The binder covers a largely helical surface of an Hpt domain-containing protein from a Bacteroidales bacterium, where hydrophobic side chains lie among small polar and charged ones. It is a 73-residue minibinder that presents two helices to this surface. Every structure and binding outcome described here is a computational prediction, not a measurement.

Target sequence: MNRKFKYVKLSYLKELSEESNDFIAEMINIFIRQVPVYITNMNKYLKDRNYEALNREAHTAKSSAMVFNMEETAEILKEIELTANDNNRNSISALISKAGNELNLACRELTDYLSEITNS

Starting binder sequence: SDAEREREELREKHRALREKLKRQYREDKAELERLSSSSDASPEEIAEARADLFESLRTIKETAERQAERLAQ

Structure prediction before any mutation:
Amino acid sequence: MNRKFKYVKLSYLKELSEESNDFIAEMINIFIRQVPVYITNMNKYLKDRNYEALNREAHTAKSSAMVFNMEETAEILKEIELTANDNNRNSISALISKAGNELNLACRELTDYLSEITNS
Amino acid sequence: SDAEREREELREKHRALREKLKRQYREDKAELERLSSSSDASPEEIAEARADLFESLRTIKETAERQAERLAQ
């Protein structure tokens, strides 16, 4: 028995059952390709004290997480987006690490799901 | 029955809306691909295109959720 989703909620994909698996695979593959970019960019922008770019990247990562109902991860990304500044850089670094770990675990869950729908 | 016919008409309206939203998603995806293959695209342009793409995906997801709730009533 494969493990149930811990970070991702995909109940809405059953309602999209009239959609081809190709569309669902596109959604998942876009997310999987972007997660490493989000993590790399957020860390770089924090290091560079570029809070405008950090906020934009966190915002986009949040939108991506919301596509897959990652509510707790989205709240972490929202906190980064709304609060990052020179006075809390260590706290923001920890939040980026936590969100990044959750995003990476979601990628694993989605990769397993994608394998199931392409092999059935 | 009239109830079954009305529910099928609602499903068709729901499907048509999702197809319209998918067209917007396809446009957003194509724009990101165009900017990503350009050596001159700024980081800001690429970031905006990524945000637009995930917003259009989120809209499709939220619309499908609302449509499923409506049909269950």
């Amino acid at each position: 028995m494969n493990r149930k989703f811990k970070y991702v909620k995909l109940s809405y994909l059953k309602e999209l059952s009239e959609e081809s698996n190709d569309f669902i695979a596109e959604m998942i593959n876009i997310f999987i390709r972007q997660v490493p970019v989000y993590i790399t960019n957020m860390n770089k922008y924090l290091k560079d004290r570029n809070y405008e770019a950090l906020n934009r990247e966190a915002h986009t990562a949040k939108s991506s997480a919301m596509v897959f109902n990652m509510e707790e991860t989205a709240e972490i990304l929202k906190e980064i987006e709304l609060t990052a500044n020179d006075n809390n850089r260590n706290s923001i670094s920890a939040l980026i690490s936590k969100a990044g770990n959750e995003l990476n675990l979601a990628c694993r869950e989605l990769t397993d799901y994608l394998s199931e729908i392409t092999n059935s | 029955s009239d109830a079954e016919r009305e529910r099928e008409e609602l499903r068709e309206k729901h499907r048509a809306l999702r197809e319209k939203l998918k067209r917007q998603y396809r446009e957003d995806k194509a724009e990101l691909e165009r900017l990503s293959s350009s050596s001159d695209a700024s980081p800001e342009e690429i970031a905006e295109a990524r945000a637009d793409l995930f917003e259009s995906l989120r809209t499709i997801k939220e619309t499908a959720e609302r449509q499923a709730e409506r049909l269950a009533q």

Each candidate is compared with the parent sequence, meaning the best design up to that point.

Candidate 1 carries F54P in the binder's second helix, where Phe54 rests against the target's Ile30, Gln34 and Ser64. Introduced into this binder, F54P is a predicted improvement for binding and is carried forward. Pro54 lies against the target's Thr60, Ser63 and Ser64, and binder Glu55 gains a hydrogen bond to Ser63, while binder Lys29 leaves Ile30. Proline usually strains a helix, so the gain may reflect removal of a ring too bulky for this site.

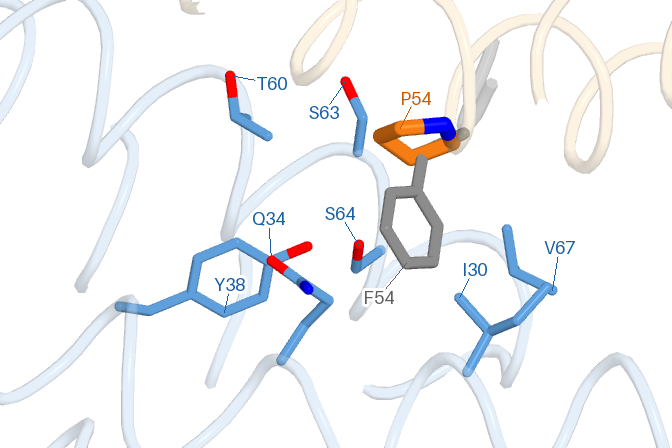
F54P near target Ile30, Gln34, Thr60, Ser63 and Ser64, with the old side chain gray, the new one orange and target residues blue. These views use one predicted model apiece and draw its polar contacts as dashes; some don't hold up in repeat predictions, and the text doesn't count them.

Candidate 2 combines K22F+A47G+R58A. Lys22, in the first helix, pairs with the target's Glu19 and touches its Phe23; in the second helix, Ala47 grazes target Arg56 and Arg58 leans on target Met66. The set is predicted to yield a much looser binder and is dropped. Phe22 keeps the Phe23 contact without the salt bridge, Gly47 makes no lasting contact, and Ala58 only brushes target Val67. Lost charge pairing, reduced packing and a helix-weakening glycine could all contribute.

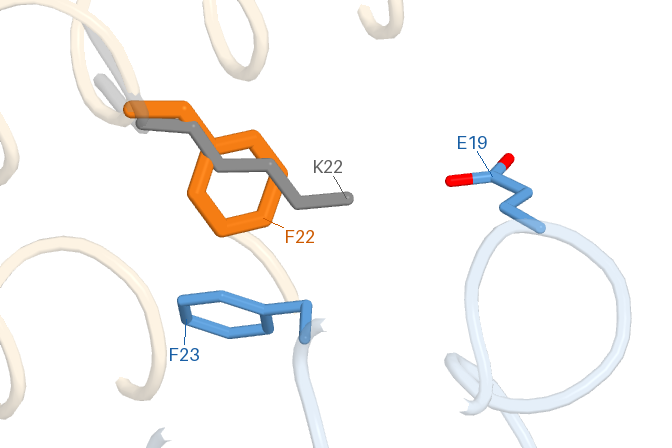
K22F beside target Glu19 and Phe23.

Candidate 3, P54I, replaces the proline lying against the target's Thr60, Ser63 and Ser64. It is classified as enhancing predicted affinity and becomes the parent sequence. Ile54 touches the same residues, and binder Leu57 gains contact with target Ile30, although binder Arg26 loses a salt bridge to target Glu26. Isoleucine probably fills this site without the bulk of phenylalanine, while restoring the backbone amide hydrogen that proline lacks.

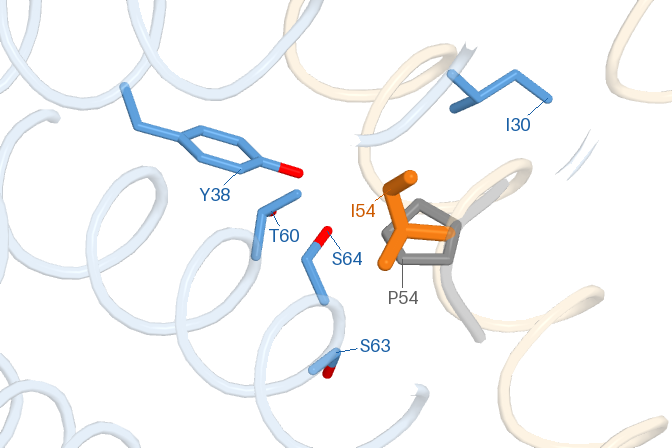
P54I with target Ile30, Tyr38, Thr60, Ser63 and Ser64.

Candidate 4, I60F, alters a second-helix residue that touches the target's Leu16 and Phe23. In the model this is a neutral change for binding, and Ile60 stays. Phe60 keeps Phe23 but exchanges Leu16 for target Glu19, and the salt bridge from binder Arg26 to target Glu26 returns. The larger ring seems to trade contacts without a net gain.

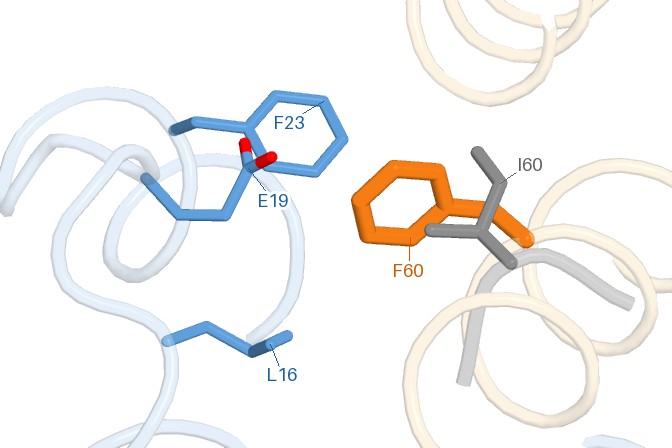
I60F with target Leu16, Glu19 and Phe23.

Candidate 5 combines P43N+E48D+R58L, all in the second helix. Pro43 and Glu48 have no stable contact with the target, while Arg58 hydrogen-bonds to its Ser63 and lies across Ser63, Met66 and Val67. Together the replacements yield a tighter predicted binder, and all three are carried forward. Asn43 stays clear of the target, Asp48 pairs with target Arg56, and Leu58 covers the same patch as the arginine without the hydrogen bond. Binder Arg50 also reaches target Val37. This candidate alone cannot apportion the gain.

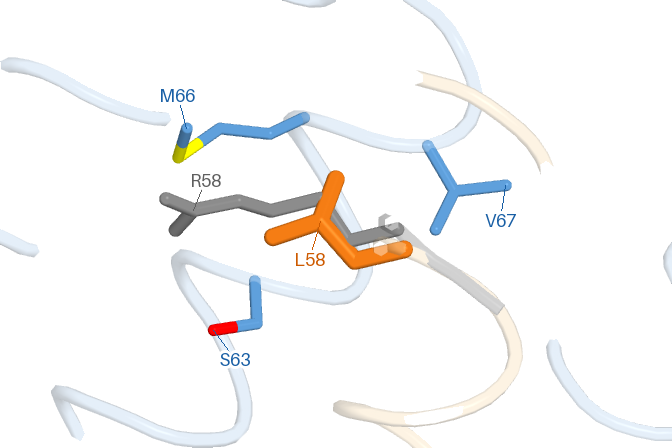
R58L against target Ser63, Met66 and Val67.

Candidate 6, A68H, enlarges a residue late in the second helix that just reaches the target's Glu15. Its computed classification is affinity-neutral, and it is not retained. His68 rests against Glu15 and hydrogen-bonds to it, but a bond at the exposed rim may be worth little more than the bonds to water it replaces.

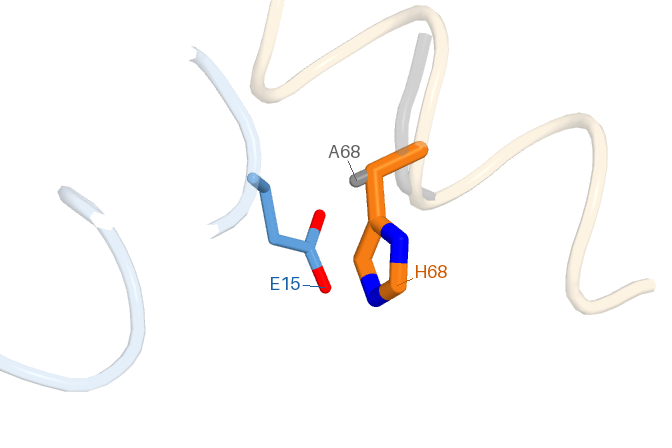
A68H beside target Glu15.

Candidate 7, A47Q, lengthens the alanine that grazes the target's Arg56. The replacement is predicted to be neutral for binding, so the parent sequence stands. Gln47 forms a hydrogen bond to target Asn41, whose benefit may be offset by the cost of ordering a flexible side chain.

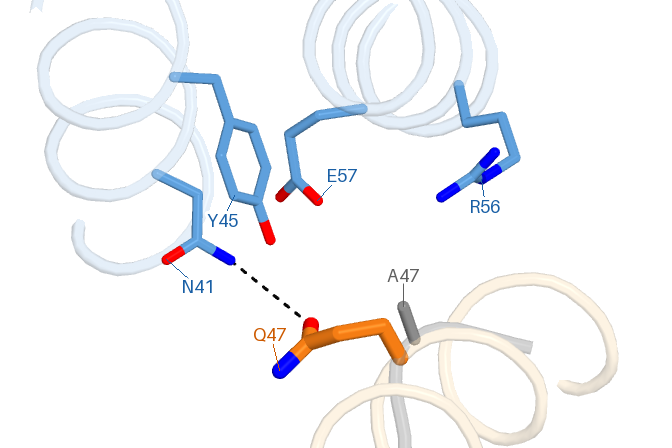
A47Q with target Asn41, Tyr45, Arg56 and Glu57.

Candidate 8, L58R, restores arginine where Leu58 covers the target's Ser63, Met66 and Val67. Applied to this binder, it yields looser predicted binding and is rejected. Arg58 touches the same residues, but binder Glu55 loses its hydrogen bond to Ser63 and binder Arg50 leaves target Val37. This isolated reversal indicates that leucine contributes to the gain in candidate 5, plausibly because the mostly nonpolar patch suits an uncharged side chain.

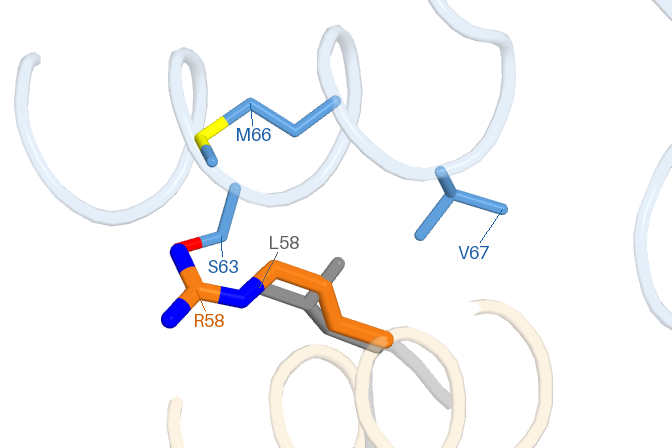
L58R against target Ser63, Met66 and Val67.

Candidate 9 carries R50P. In the second helix, Arg50 hydrogen-bonds to the target's Gln34, touches Val37 and forms a salt bridge with Glu57. The prediction classes R50P as strongly affinity-reducing, and it is discarded. Pro50 retains only a glancing contact with Gln34. Binder Leu57 moves from target Ile30 to Met27, and binder Lys61 loses target Tyr12. Loss of arginine's polar links is a likely cause, perhaps compounded by helix strain.

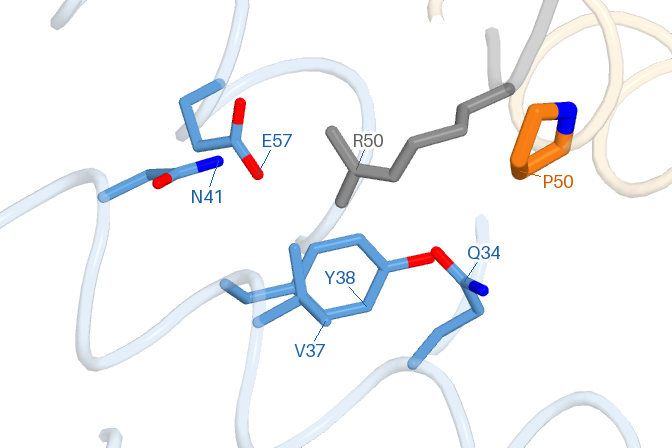
R50P with target Gln34, Val37, Tyr38, Asn41 and Glu57.

Candidate 10, L58M, also replaces the leucine over the target's Ser63, Met66 and Val67. It is a predicted setback for binding, and Leu58 remains. Met58 keeps Met66 and Val67 but not Ser63, and binder Arg50 loses target Val37. Hydrophobicity alone appears insufficient: compact, branched leucine may fit better than the long, flexible chain of either methionine or arginine.

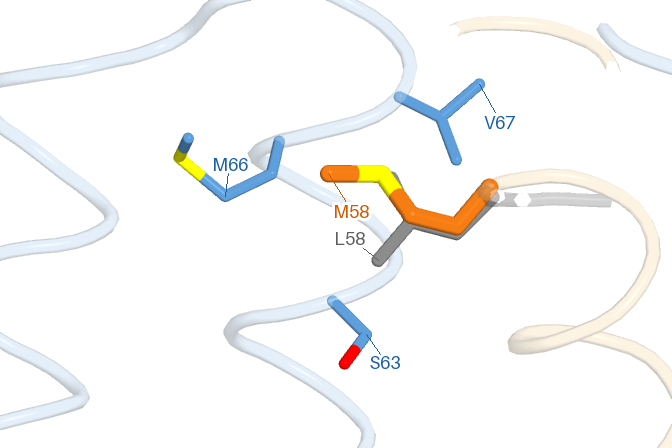
L58M against target Ser63, Met66 and Val67.

Candidate 11, R50Y, substitutes a ring for the arginine that engages the target's Gln34, Val37 and Glu57. It yields a far looser binder in the model and is set aside. Tyr50 lies against target Ile30, Gln34 and Tyr38 and hydrogen-bonds to Ser64, but the binder shifts. Its first helix loses the links from Arg18, Lys22 and Tyr25 to target Glu19, Phe23 and Glu26, respectively. Both tyrosine and proline remove the Glu57 salt bridge, suggesting that arginine's charge and reach help position the binder.

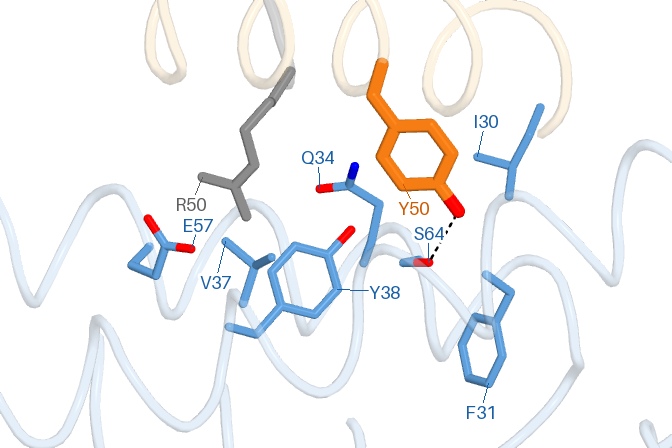
R50Y with target Ile30, Gln34, Val37, Tyr38, Glu57 and Ser64.

Candidate 12 combines Y25M+L57M+A68H. Tyr25 touches the target's Phe23 and Ile30 and hydrogen-bonds to Glu26, Leu57 meets Ile30, and Ala68 grazes Glu15. The set is classified as neutral for predicted affinity and is not kept. Met25 touches all of tyrosine's partners without the hydrogen bond, Met57 adds target Met27 and Val67, and His68 rests on target Leu16. The extra packing may balance the lost bond, though the individual effects are unresolved.

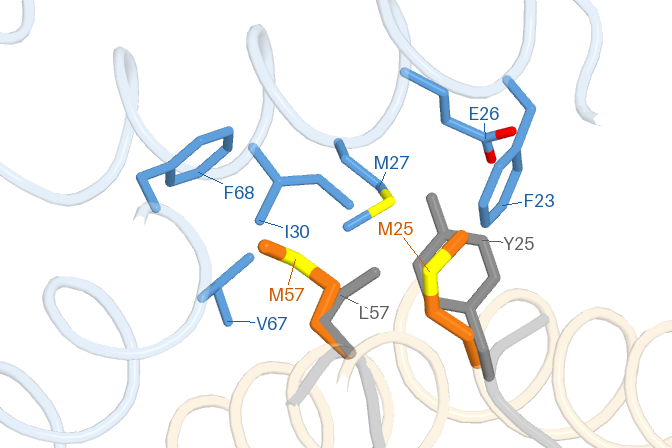
Y25M and L57M with target Phe23, Glu26, Met27, Ile30 and Val67.

Candidate 13, D48T, removes the charge that pairs with the target's Arg56. Introduced into this binder, it is a neutral change for predicted binding, and Asp48 stays. Thr48 has no persistent target contact. The salt bridge thus seems dispensable, and E48D is unlikely to explain much of the gain in candidate 5.

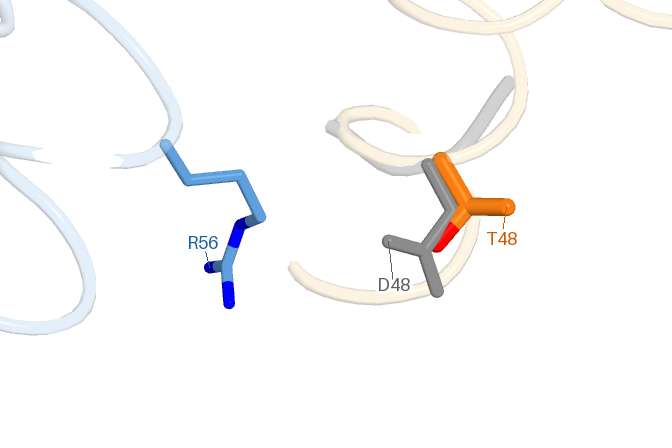
D48T beside target Arg56.

Candidate 14, E62D, shortens a second-helix residue that skims the target's Met66. It yields a binder predicted to match the parent sequence, which is retained. Asp62 falls out of contact, probably giving up little. Binder Arg50 also loses target Val37, so that contact alone is unlikely to explain the setbacks at position 58.

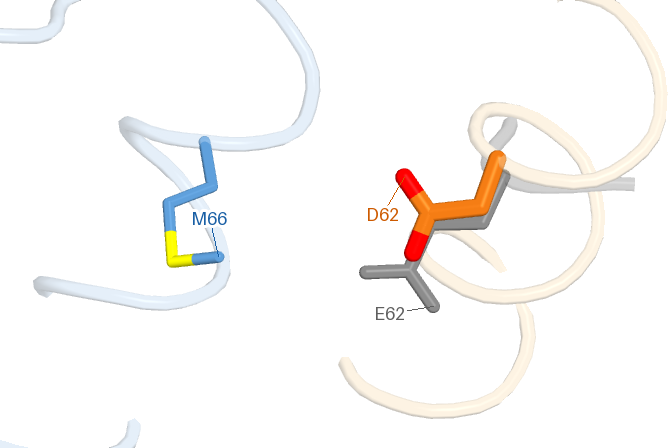
E62D beside target Met66.

Candidate 15, E44L, replaces the other second-helix acid paired with the target's Arg56. The computed classification is affinity-neutral, and Glu44 remains. Leu44 only brushes Arg56, and binder Arg50 again leaves target Val37. Either salt bridge to Arg56 can apparently be spared, perhaps because the other remains available.

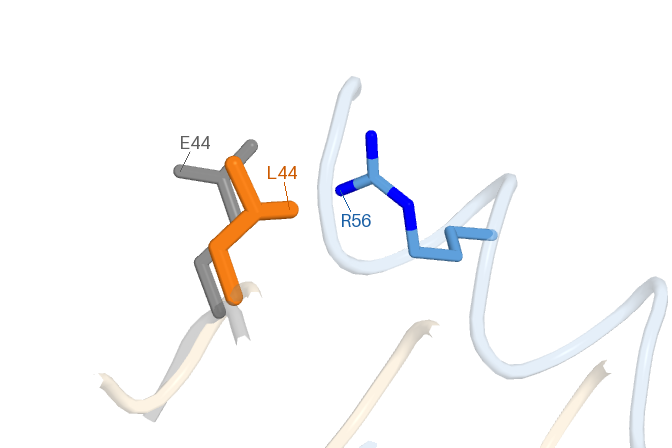
E44L beside target Arg56.

Candidate 16, L53I, changes the branching of a second-helix residue resting on the target's Ile30. The model treats this as neutral for binding, and it is not adopted. Ile53 makes only slight contact with Ile30 and binder Arg50 loses target Val37, while binder Tyr25 and Ile60 gain packing with target Glu26 and Leu16, respectively. These small adjustments seem to cancel.

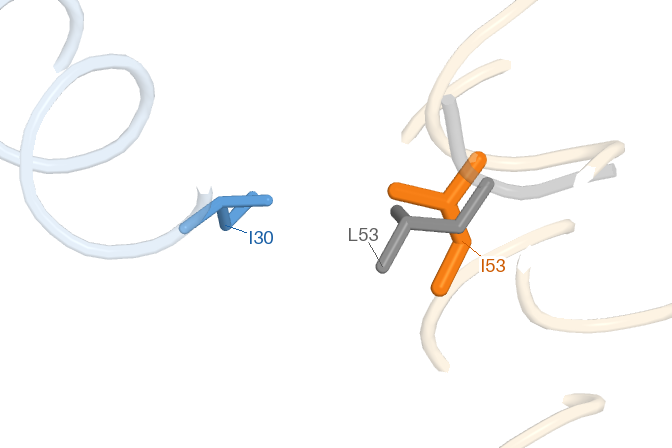
L53I beside target Ile30.

Candidate 17 carries K61P. In the second helix, Lys61 lies against the target's Tyr12 and Val67 and hydrogen-bonds to the Met66 backbone and to Asn69 in the adjoining loop. K61P yields a much looser predicted binder and is rejected. The variant cannot be placed reliably on the target, so its contacts are unknown. Proline lacks lysine's reach and amino group and may also distort the helix.

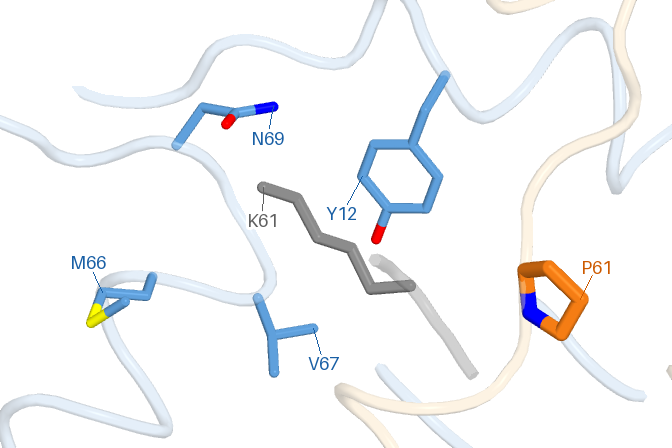
K61P, laid onto the earlier design's pose, with target Tyr12, Met66, Val67 and Asn69.

Candidate 18 combines Y25M+E55D+L57M. Tyr25 engages the target's Phe23, Glu26 and Ile30, Glu55 hydrogen-bonds to His59 and Ser63, and Leu57 touches Ile30. The combination is classed as neutral for predicted affinity and is not carried forward. The methionines repeat their contacts from candidate 12, while the shorter Asp55 only grazes Ser63. The hydrogen bonds of Glu55 appear expendable, at least in this combination.

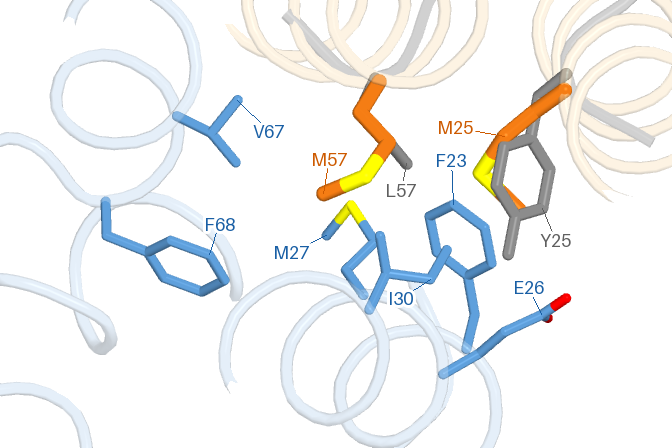
Y25M and L57M with target Phe23, Glu26, Met27, Ile30 and Val67.

Candidate 19 combines R15N+K61F+A64F. Arg15, in the first helix, has no stable target contact here; Lys61 engages the target's Tyr12, Met66, Val67 and Asn69, and Ala64 sits against its Leu16. The set is a large predicted setback for binding and is discarded. Asn15 makes no lasting contact, Phe61 meets target Leu13, Met27 and Val67 without hydrogen bonding, and Phe64 only skims target Leu16 and Glu19. Loss of lysine's bonds would be consistent with K61P, but poor accommodation of the ring at position 64 could also contribute.

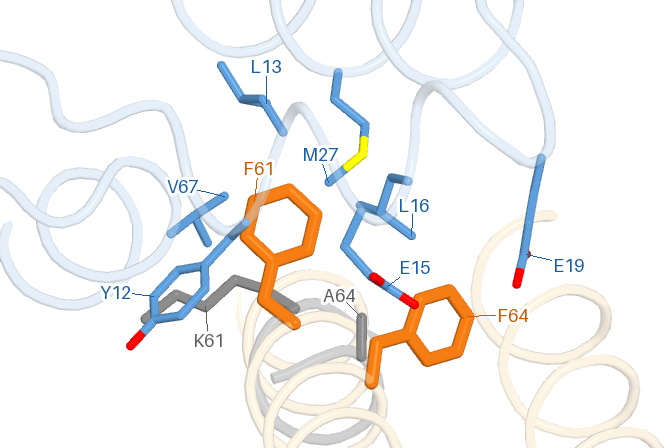
K61F and A64F with target Tyr12, Leu13, Leu16, Glu19, Met27 and Val67.

The best design overall is candidate 5, which differs from the start by P43N+E48D+F54I+R58L. It is predicted to bind far better than the starting binder, and its interface is modelled with confidence.

Final binder sequence: SDAEREREELREKHRALREKLKRQYREDKAELERLSSSSDASNEEIADARADLIESLLTIKETAERQAERLAQ

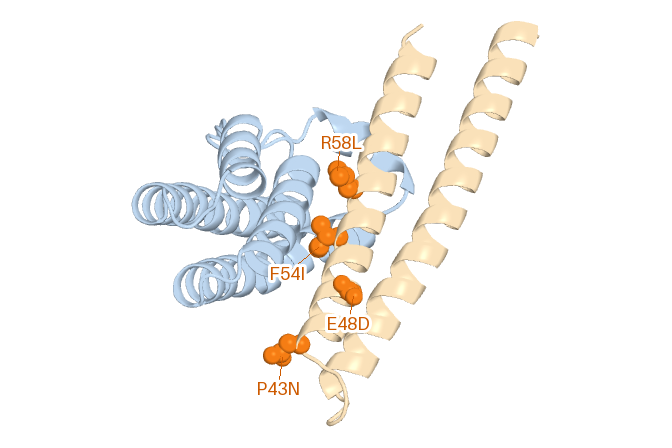
The final complex, with the target pale blue, the binder pale orange and side chains that differ from the start as orange spheres.

For this target, the predictions favor a second helix with medium-sized, branched hydrophobic residues between two long, basic ones. Binder Ile54 suits the target's Thr60, Ser63 and Ser64 better than phenylalanine or proline, and binder Leu58 suits Ser63, Met66 and Val67 better than arginine or methionine. On one side, binder Arg50 reaches target Gln34 and Glu57; on the other, binder Lys61 bonds to the target's Met66 backbone and Asn69, although its evidence comes only from a proline and a combined replacement.

Binder positions 25, 53, 57 and 60 cover the target's Phe23 and Ile30 and tolerate the hydrophobic alternatives tried, while added or removed polar contacts at positions 44, 47, 48 and 68 change predicted binding little. The predictions argue against proline or aromatic rings at positions 50 and 61 and, less certainly, against a bulky residue at 64 or the combined loss of Lys22, Ala47 and the packing at 58.